The target is an HD/PDEase domain-containing protein from Eubacteriales, and the sequence used may represent a single domain of it. The site is a surface of helices and adjoining loops that presents aromatic, aliphatic and polar side chains. The binder is a 117-residue nanobody (VHH), numbered sequentially along the chain and not by an antibody scheme.

Target sequence: MSDFIDALKIAEKYYNKDAFYHAVRVTVNVANNNLIPVDKLDDCIVLALMHDLLEDTDFNLEDYNGCFNYRVETCLNLITKNKEDTYEQYLNKIKENYINYPEAYLVKLADVKDHLTQIETLTDELKEKYLKALPCLL

Starting nanobody: QVQLQESGGGLVQPGGSLRLSCAASGSTSSIFTMGWYRQAPGKQRELVAAITNSGNIDYADSVKGRFTISRDNAKNTVYLQMNSLKPEDTAVYYCTALSSRTRTFYWGQGTQVTVSS

The predicted pose of the binder on its target:
Amino acid sequence: MSDFIDALKIAEKYYNKDAFYHAVRVTVNVANNNLIPVDKLDDCIVLALMHDLLEDTDFNLEDYNGCFNYRVETCLNLITKNKEDTYEQYLNKIKENYINYPEAYLVKLADVKDHLTQIETLTDELKEKYLKALPCLL
Amino acid sequence: QVQLQESGGGLVQPGGSLRLSCAASGSTSSIFTMGWYRQAPGKQRELVAAITNSGNIDYADSVKGRFTISRDNAKNTVYLQMNSLKPEDTAVYYCTALSSRTRTFYWGQGTQVTVSS
């Protein structure tokens, strides 16, 4: 619970308006996903709020020592794309780690769902990208 | 990039103890997480214990209260103290490190732990 409040404050601080609302929508998708094990749900919710922070903002985990648990910190690293990877390579890393770190996979799936349902921003190029993402994740 | 060297495995009777060590070399400033996985014959590799550079720890349920992970950041070394060992703890134990630069897990060669009477 305190991790959620900290993540929400950080998300508000670092994201621009559109990224903040995207993060909240992904969090709602995670919260409503009945397939997520109960013991992983809180970590997935926190991860969903934070999932773009390392990739898209100046956020640094070292500035927030003690705020987040092992799984959240580790999965945040896994869900962050290395610029040297192709999108397919990135998704394959998340899939390969599913057994031990399902949180990164589950949040990425919710992220792809959000992008595919946002009609106002879903260009033909983004549609193609995210429709290709589903087979890589599945 | 990151090279990992495990030590401390061996044969021990049920109820005994072992201490595993793993030293990291190479690009160690980027290491975010260090930990231990294990793999028994015919099974998937599974998390045993892991620790971030900030000191956050996770344990598999099957080892909670018996195993303790610790980390010496100055030596780039992670330790696993294994107490009250059971035959089901028998496996190859692999050291891992997650790099925050490459977003990739690196793996050691593994060390055998055998718990048998």
């Amino acid at each position: 619970m305190s991790d959620f409040i900290d993540a929400l404050k950080i998300a508000e601080k670092y994201y621009n308006k559109d990224a903040f609302y995207h993060a909240v929508r992904v969090t709602v998708n995670v919260a409503n996903n009945n397939l997520i094990p109960v013991d992983k749900l809180d970590d997935c919710i926190v991860l969903a709020l934070m999932h773009d922070l390392l990739e898209d903002t100046d956020f640094n985990l070292e500035d927030y020592n003690g705020c987040f648990n092992y799984r959240v910190e580790t999965c945040l690293n896994l869900i962050t794309k290395n610029k040297e990877d192709t999108y397919e390579q990135y998704l394959n890393k998340i899939k390969e780690n599913y057994i031990n770190y399902p949180e990164a996979y589950l949040v990425k799936l919710a992220d792809v769902k959000d992008h595919l349902t946002q009609i106002e921003t879903l260009t033909d190029e983004l549609k193609e990208k995210y429709l290709k993402a589903l087979p890589c994740l599945l | 990039q990151v090279q990992l060297q495990e030590s401390g495995g061996g044969l021990v009777q049920p109820g005994g103890s072992l201490r595993l060590s793993c030293a990291a070399s190479g690009s160690t400033s980027s290491i975010f997480t260090m930990g231990w996985y294990r793999q028994a014959p015919g099974k998937q590799r599974e998390l045993v214990a892991a620790i971030t550079n900030s000191g956050n720890i996770d344990y598999a349920d099957s080892v909670k209260g018996r195993f303790t992970i610790s980390r010496d950041n100055a030596k780039n070394t992670v330790y696993l103290q294994m107490n009250s060992l059971k035959p089901e703890d028998t496996a190859v134990y692999y050291c891992t490190a997650l790099s925050s630069r490459t977003r990739t897990f690196y793996w050691g060669q593994g060390t055998q732990v055998t718990v048998s009477s």

All structures and effects described here are computed, and none has experimental confirmation. At the start, the nanobody's CDR1 and CDR2 lie around target Tyr70 and Glu73, its CDR3 runs past target Asn77, Leu78 and Lys93, and its framework meets target Asn100 and Tyr101. Each trial makes one substitution in the incumbent, the best design so far, which stays in place unless a variant improves on it.

The first trial, F105Y, alters a CDR3 phenylalanine that packs against target Leu78, Asn97 and Tyr101. With this substitution, predicted affinity for the target falls sharply. The variant cannot be placed on the target with confidence, so its contacts are unknown. The added hydroxyl may lack room or a hydrogen-bond partner in this partly hydrophobic niche.

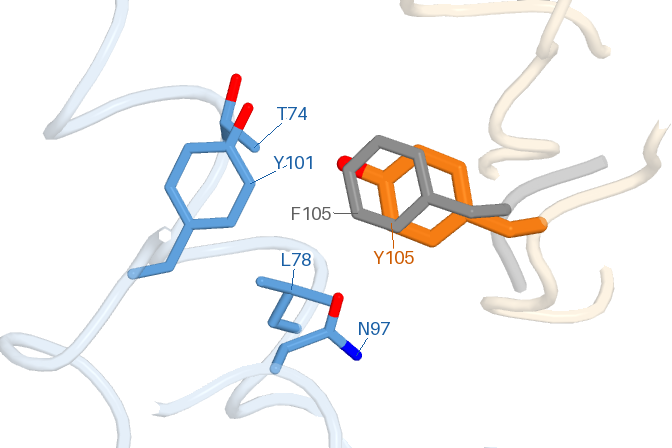
F105Y near target Thr74, Leu78, Asn97 and Tyr101, with the old side chain in gray, the new one in orange and target residues in blue. Throughout, dashed lines are the polar contacts of just the one model drawn; some don't hold up in repeat predictions, and the text doesn't count them.

N56D changes a CDR2 asparagine that rests on target Tyr70 and hydrogen-bonds to target Glu73 and the Phe68 backbone. If the binder takes on N56D, its engagement with the target will likely be impaired. The aspartate loses these contacts and puts a negative charge near Glu73, while binder Ser54 loses its bond to that glutamate and binder Phe32 leaves target Asn77. Repulsion between the carboxylates is the probable cause.

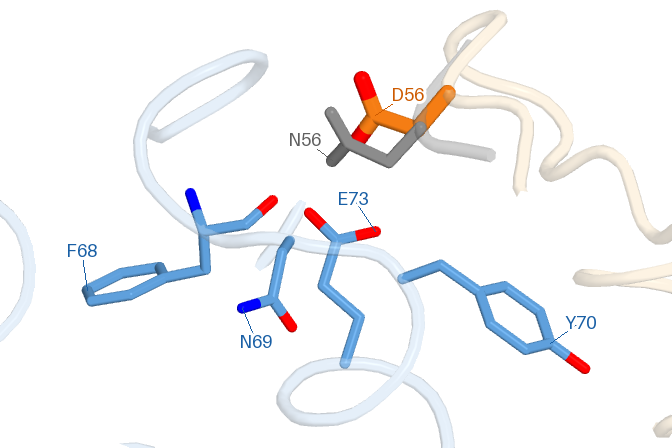
N56D with target Phe68, Asn69, Tyr70 and Glu73.

F32G removes a CDR1 ring that lies against target Leu61, Glu73 and Asn77. The substitution is expected to weaken binding. Glycine makes no lasting contact with the target, and the bond from binder Ser54 to Glu73 again disappears. Lost packing, perhaps combined with a more flexible loop, would account for this.

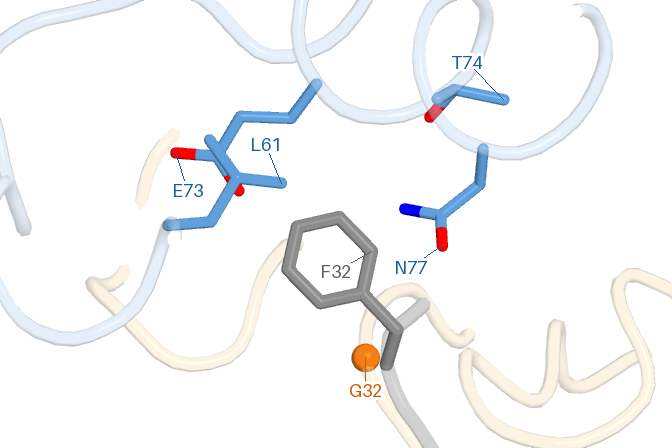
F32G with target Leu61, Glu73, Thr74 and Asn77.

R101K concerns a CDR3 arginine that only grazes target Asn82. In comparison to the incumbent, the binder carrying R101K shows essentially no change in predicted affinity. Lysine is just as peripheral, and exchanging one cation for another at the rim probably matters little.

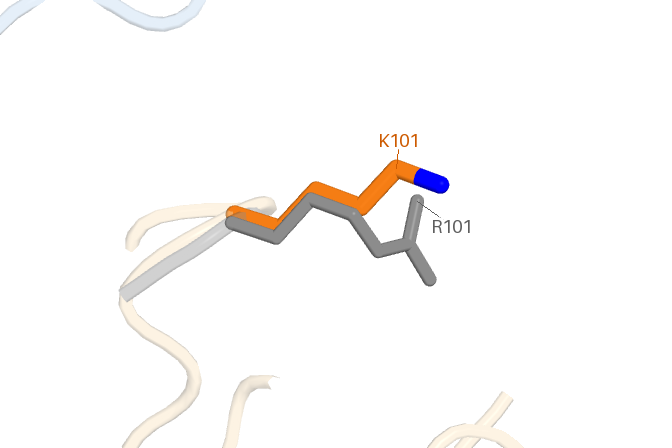
R101K, with no target residue close enough to be drawn.

N56S returns to the CDR2 asparagine that contacts target Phe68, Tyr70 and Glu73. The variant is predicted to bind about as well as the incumbent, and Asn56 is retained. Serine keeps only the Tyr70 packing. Elsewhere, binder Arg101 and Arg103 gain hydrogen bonds to target Asn82 and Thr80, respectively, although Arg103 stops packing on target Asn77. The asparagine's hydrogen bonds thus seem dispensable, which supports charge as the problem in N56D.

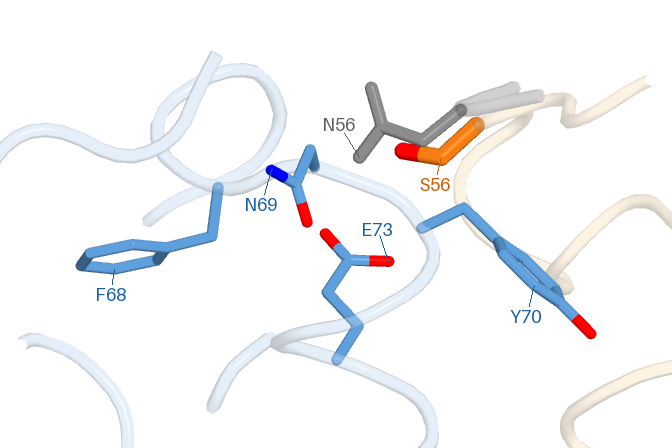
N56S with target Phe68, Asn69, Tyr70 and Glu73.

I57R replaces a CDR2 isoleucine in marginal contact with target Tyr70. Relative to the incumbent, the variant is modelled to bind about the same. Arginine also just brushes the ring, suggesting that this side chain contributes little to the interface.

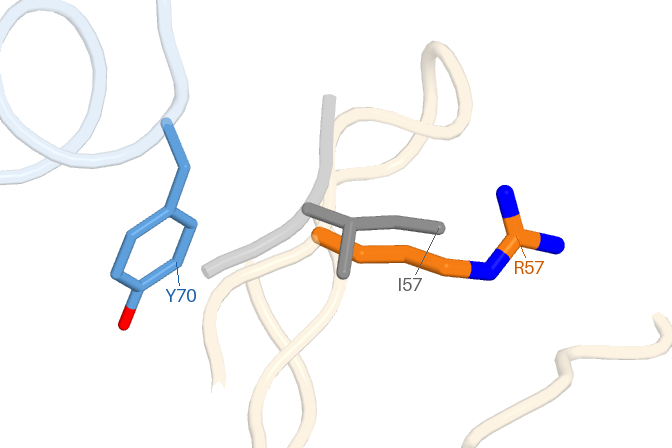
I57R with target Tyr70.

T52S trims a methyl group from a CDR2 threonine that packs on target Tyr70. In the event of T52S, affinity for the target is predicted to increase, and this variant becomes the incumbent. Serine stays against Tyr70 and adds a hydrogen bond to target Glu73. Binder Ser54 gains a bond to target Asn65, while binder Phe32 loses its packing on target Asn77. The smaller side chain probably lets the hydroxyl turn toward the carboxylate.

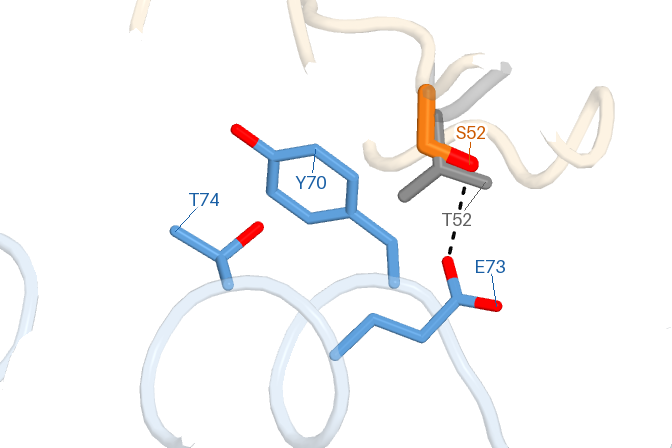
T52S with target Tyr70, Glu73 and Thr74.

R103N shortens a CDR3 arginine that hydrogen-bonds to target Asn77 and packs along Asn77, Thr80 and Asn82. With R103N, the binder's engagement is expected to be severely impaired. Asparagine makes only a hydrogen bond to the Asn77 backbone. Binder Leu98 also parts from Asn77 and binder Gln44 from target Ile99, despite a new backbone bond from binder Arg101 to Asn82. Arginine's length appears necessary to span this polar patch.

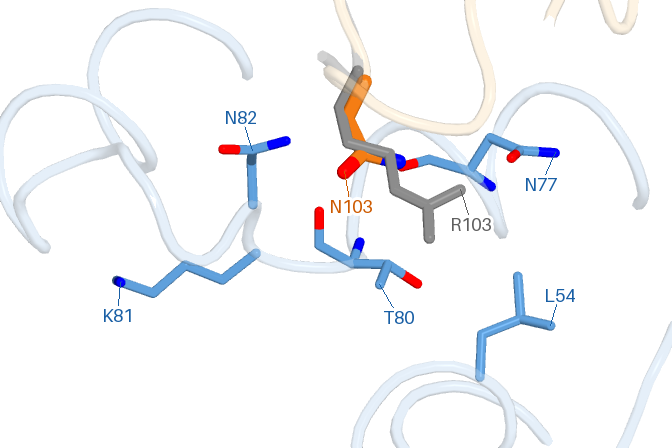
R103N with target Leu54, Asn77, Thr80, Lys81 and Asn82.

F32L revisits the CDR1 phenylalanine, which in the incumbent packs on target Glu73. This substitution is expected to weaken binding greatly. Leucine leaves Glu73 and scarcely reaches target Asn77, and new contacts from binder Ser54 and Arg101, to target Asn65 and Asn82, do not compensate. Together with F32G, this suggests that the position needs the reach and flat face of a ring. The contacts do not explain why leucine costs so much.

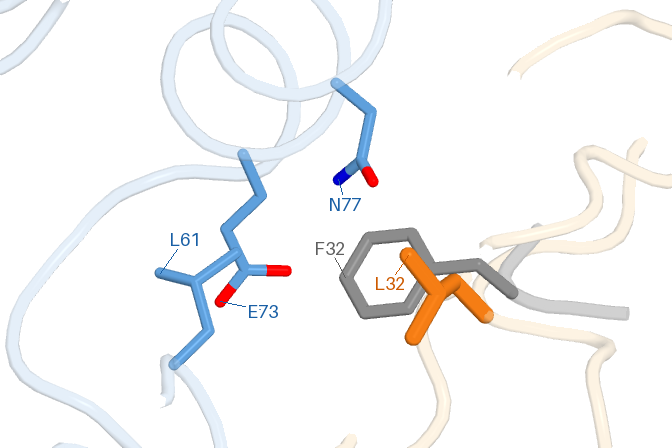
F32L with target Leu61, Glu73 and Asn77.

L98Y enlarges a CDR3 leucine seated against target Thr74 and Asn77. In comparison to the incumbent, the binder carrying L98Y shows a large loss of computed affinity. No reliable bound arrangement emerges. A plausible inference is that tyrosine is too long and rigid to fit against the target helix.

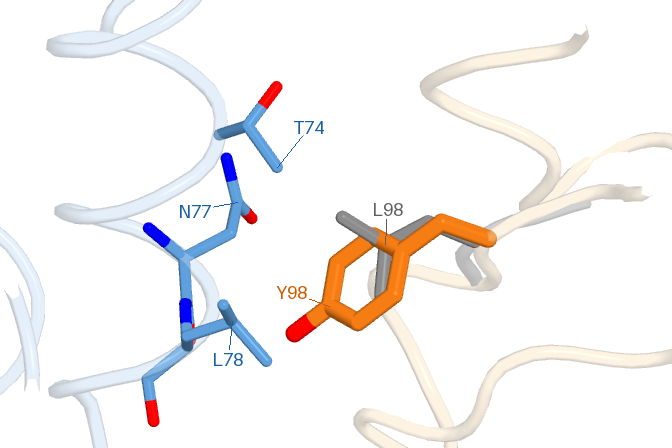
L98Y with target Thr74, Asn77 and Leu78.

D58W replaces a CDR2 aspartate that packs on target Tyr70 and forms a salt bridge with target Arg71. The variant is expected to bind about as avidly as the incumbent and is not carried forward. Tryptophan packs on both residues, and binder Phe32 and Leu47 gain contact with target Asn77 and Tyr101, respectively. However, hydrogen bonds from binder Tyr37 to Tyr101 and from binder Ser54 to target Asn65 are lost, as is the packing of binder Arg103 on Asn77. The new packing may roughly balance these losses and that of the salt bridge.

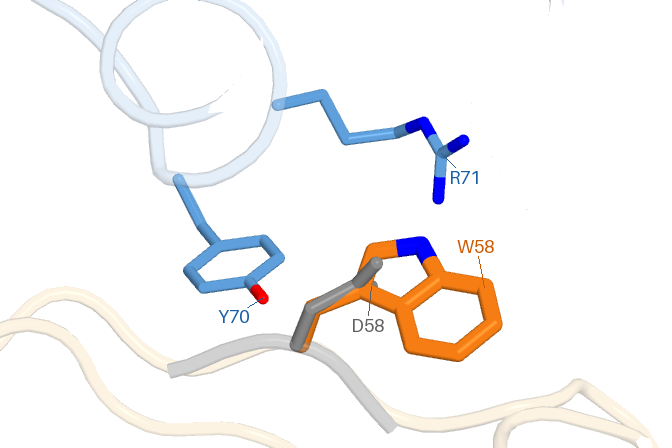
D58W with target Tyr70 and Arg71.

T33P alters a CDR1 threonine that rests on target Tyr70. Relative to the incumbent, the variant is predicted to bind far worse. Proline still touches Tyr70, but binder Phe32 leaves target Glu73 and binder Asn56 leaves target Asn69. Binder Ser54 trades its hydrogen bond to target Asn65 for packing, and binder Phe105 gains contact with target Thr74. Proline's constrained backbone and missing amide hydrogen probably distort the loop and displace its neighbors.

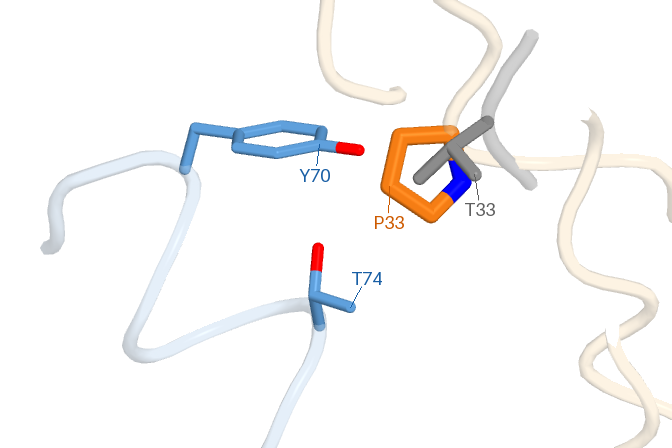
T33P with target Tyr70 and Thr74.

R101H again varies the CDR3 arginine at the fringe of target Asn82. With this substitution, predicted affinity stays about where it is. Histidine makes the same faint contact, so the position seems to require neither a long side chain nor a full positive charge.

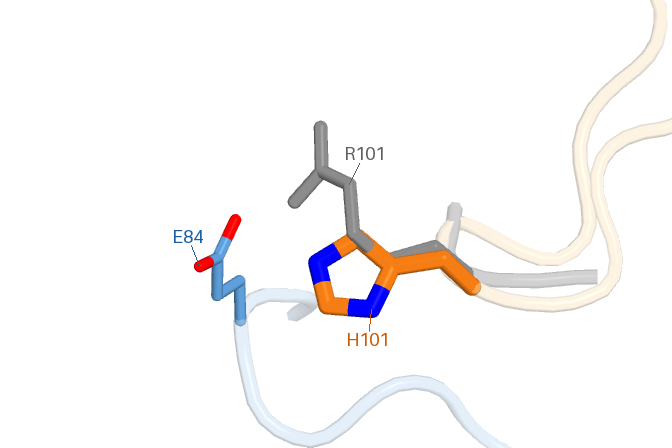
R101H with target Glu84.

D58R reverses the charge of the CDR2 aspartate that lies on target Tyr70 and pairs with target Arg71. If the binder takes on D58R, its modelled engagement with the target is impaired. The arginine keeps the Tyr70 packing but brings positive charge close to Arg71. Binder Ser54 exchanges its bond to target Asn65 for packing, and binder Phe105 picks up target Thr74. Since tryptophan gives up the salt bridge at no net cost, repulsion is the likelier explanation.

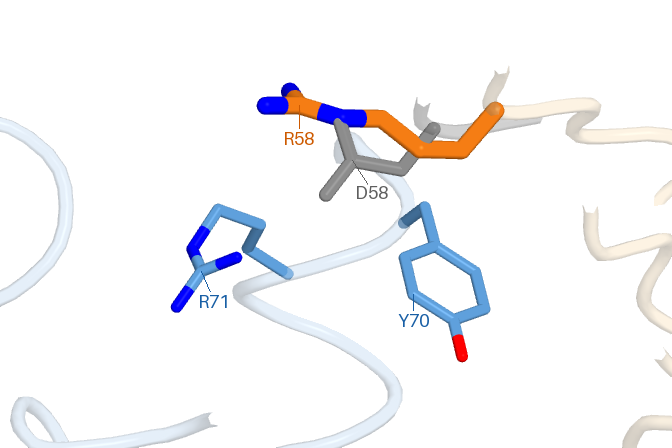
D58R with target Tyr70 and Arg71.

S52Y replaces the CDR2 serine that packs on target Tyr70 and hydrogen-bonds to target Glu73. It is expected to weaken binding severely. The variant has no dependable pose on the target. A position that favors serine over threonine probably has no space for an aromatic ring.

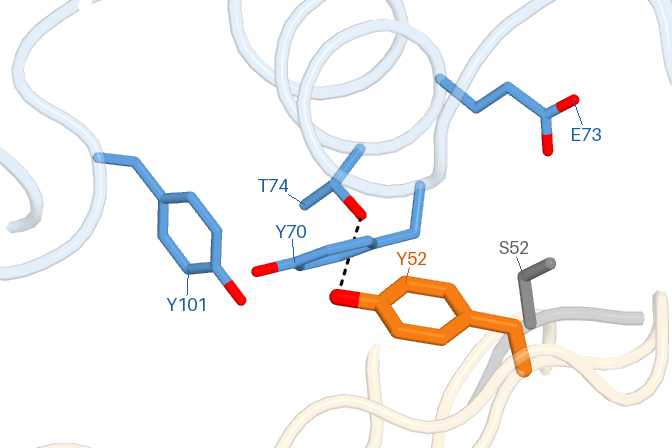
S52Y with target Tyr70, Glu73, Thr74 and Tyr101.

D58I substitutes the CDR2 aspartate that contacts target Tyr70 and is salt-bridged to target Arg71. In comparison to the incumbent, the binder carrying D58I shows a gain in predicted affinity, and the substitution is kept. Isoleucine packs on both residues, without the changes elsewhere that accompany tryptophan. A compact hydrophobic group against the ring and the arginine's aliphatic stem may be worth more than a salt bridge, whose partners must shed water to pair.

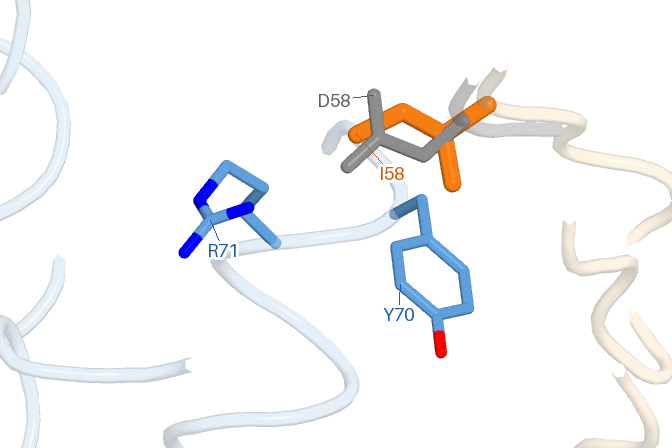
D58I with target Tyr70 and Arg71.

The best design overall is T52S/D58I. It is predicted to bind far better than the starting nanobody, although confidence in its modelled interface is only moderate.

Final nanobody: QVQLQESGGGLVQPGGSLRLSCAASGSTSSIFTMGWYRQAPGKQRELVAAISNSGNIIYADSVKGRFTISRDNAKNTVYLQMNSLKPEDTAVYYCTALSSRTRTFYWGQGTQVTVSS

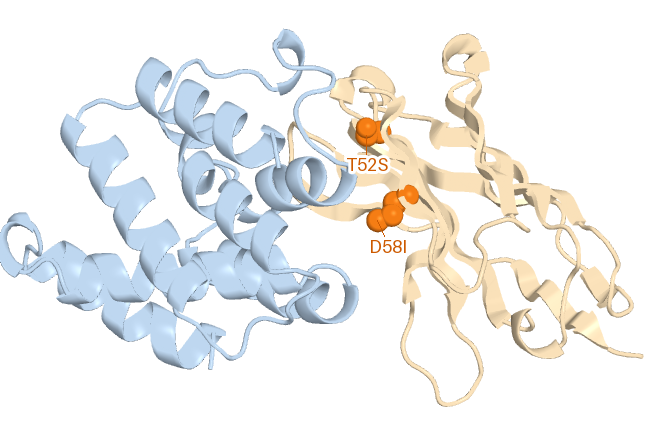
The final complex, with the target in pale blue, the binder in pale orange and the side chains changed by T52S/D58I as orange spheres.

For this target, the predictions favor close packing around its Tyr70 and Arg71 and neutral hydrogen-bond donors toward its Glu73. On the binder, this means a small hydroxyl side chain at position 52, a medium-sized hydrophobic one at 58 and an uncharged polar one at 56. They also favor keeping binder Phe32 against target Leu61 and Glu73, Thr33 on Tyr70, Leu98 against Thr74 and Asn77, the long Arg103 across Asn77, Thr80 and Asn82, and Phe105 among Leu78, Asn97 and Tyr101. Framework contacts with target Ile99, Asn100 and Tyr101 and CDR3 bonds to target Lys93 complete the interface but are not tested directly. Binder positions 57 and 101 tolerate the substitutions tried. The predictions disfavor negative charge near target Glu73 and positive charge near target Arg71, and, in the binder, tyrosine at 52, 98 or 105, proline at 33 and smaller side chains at 32 or 103.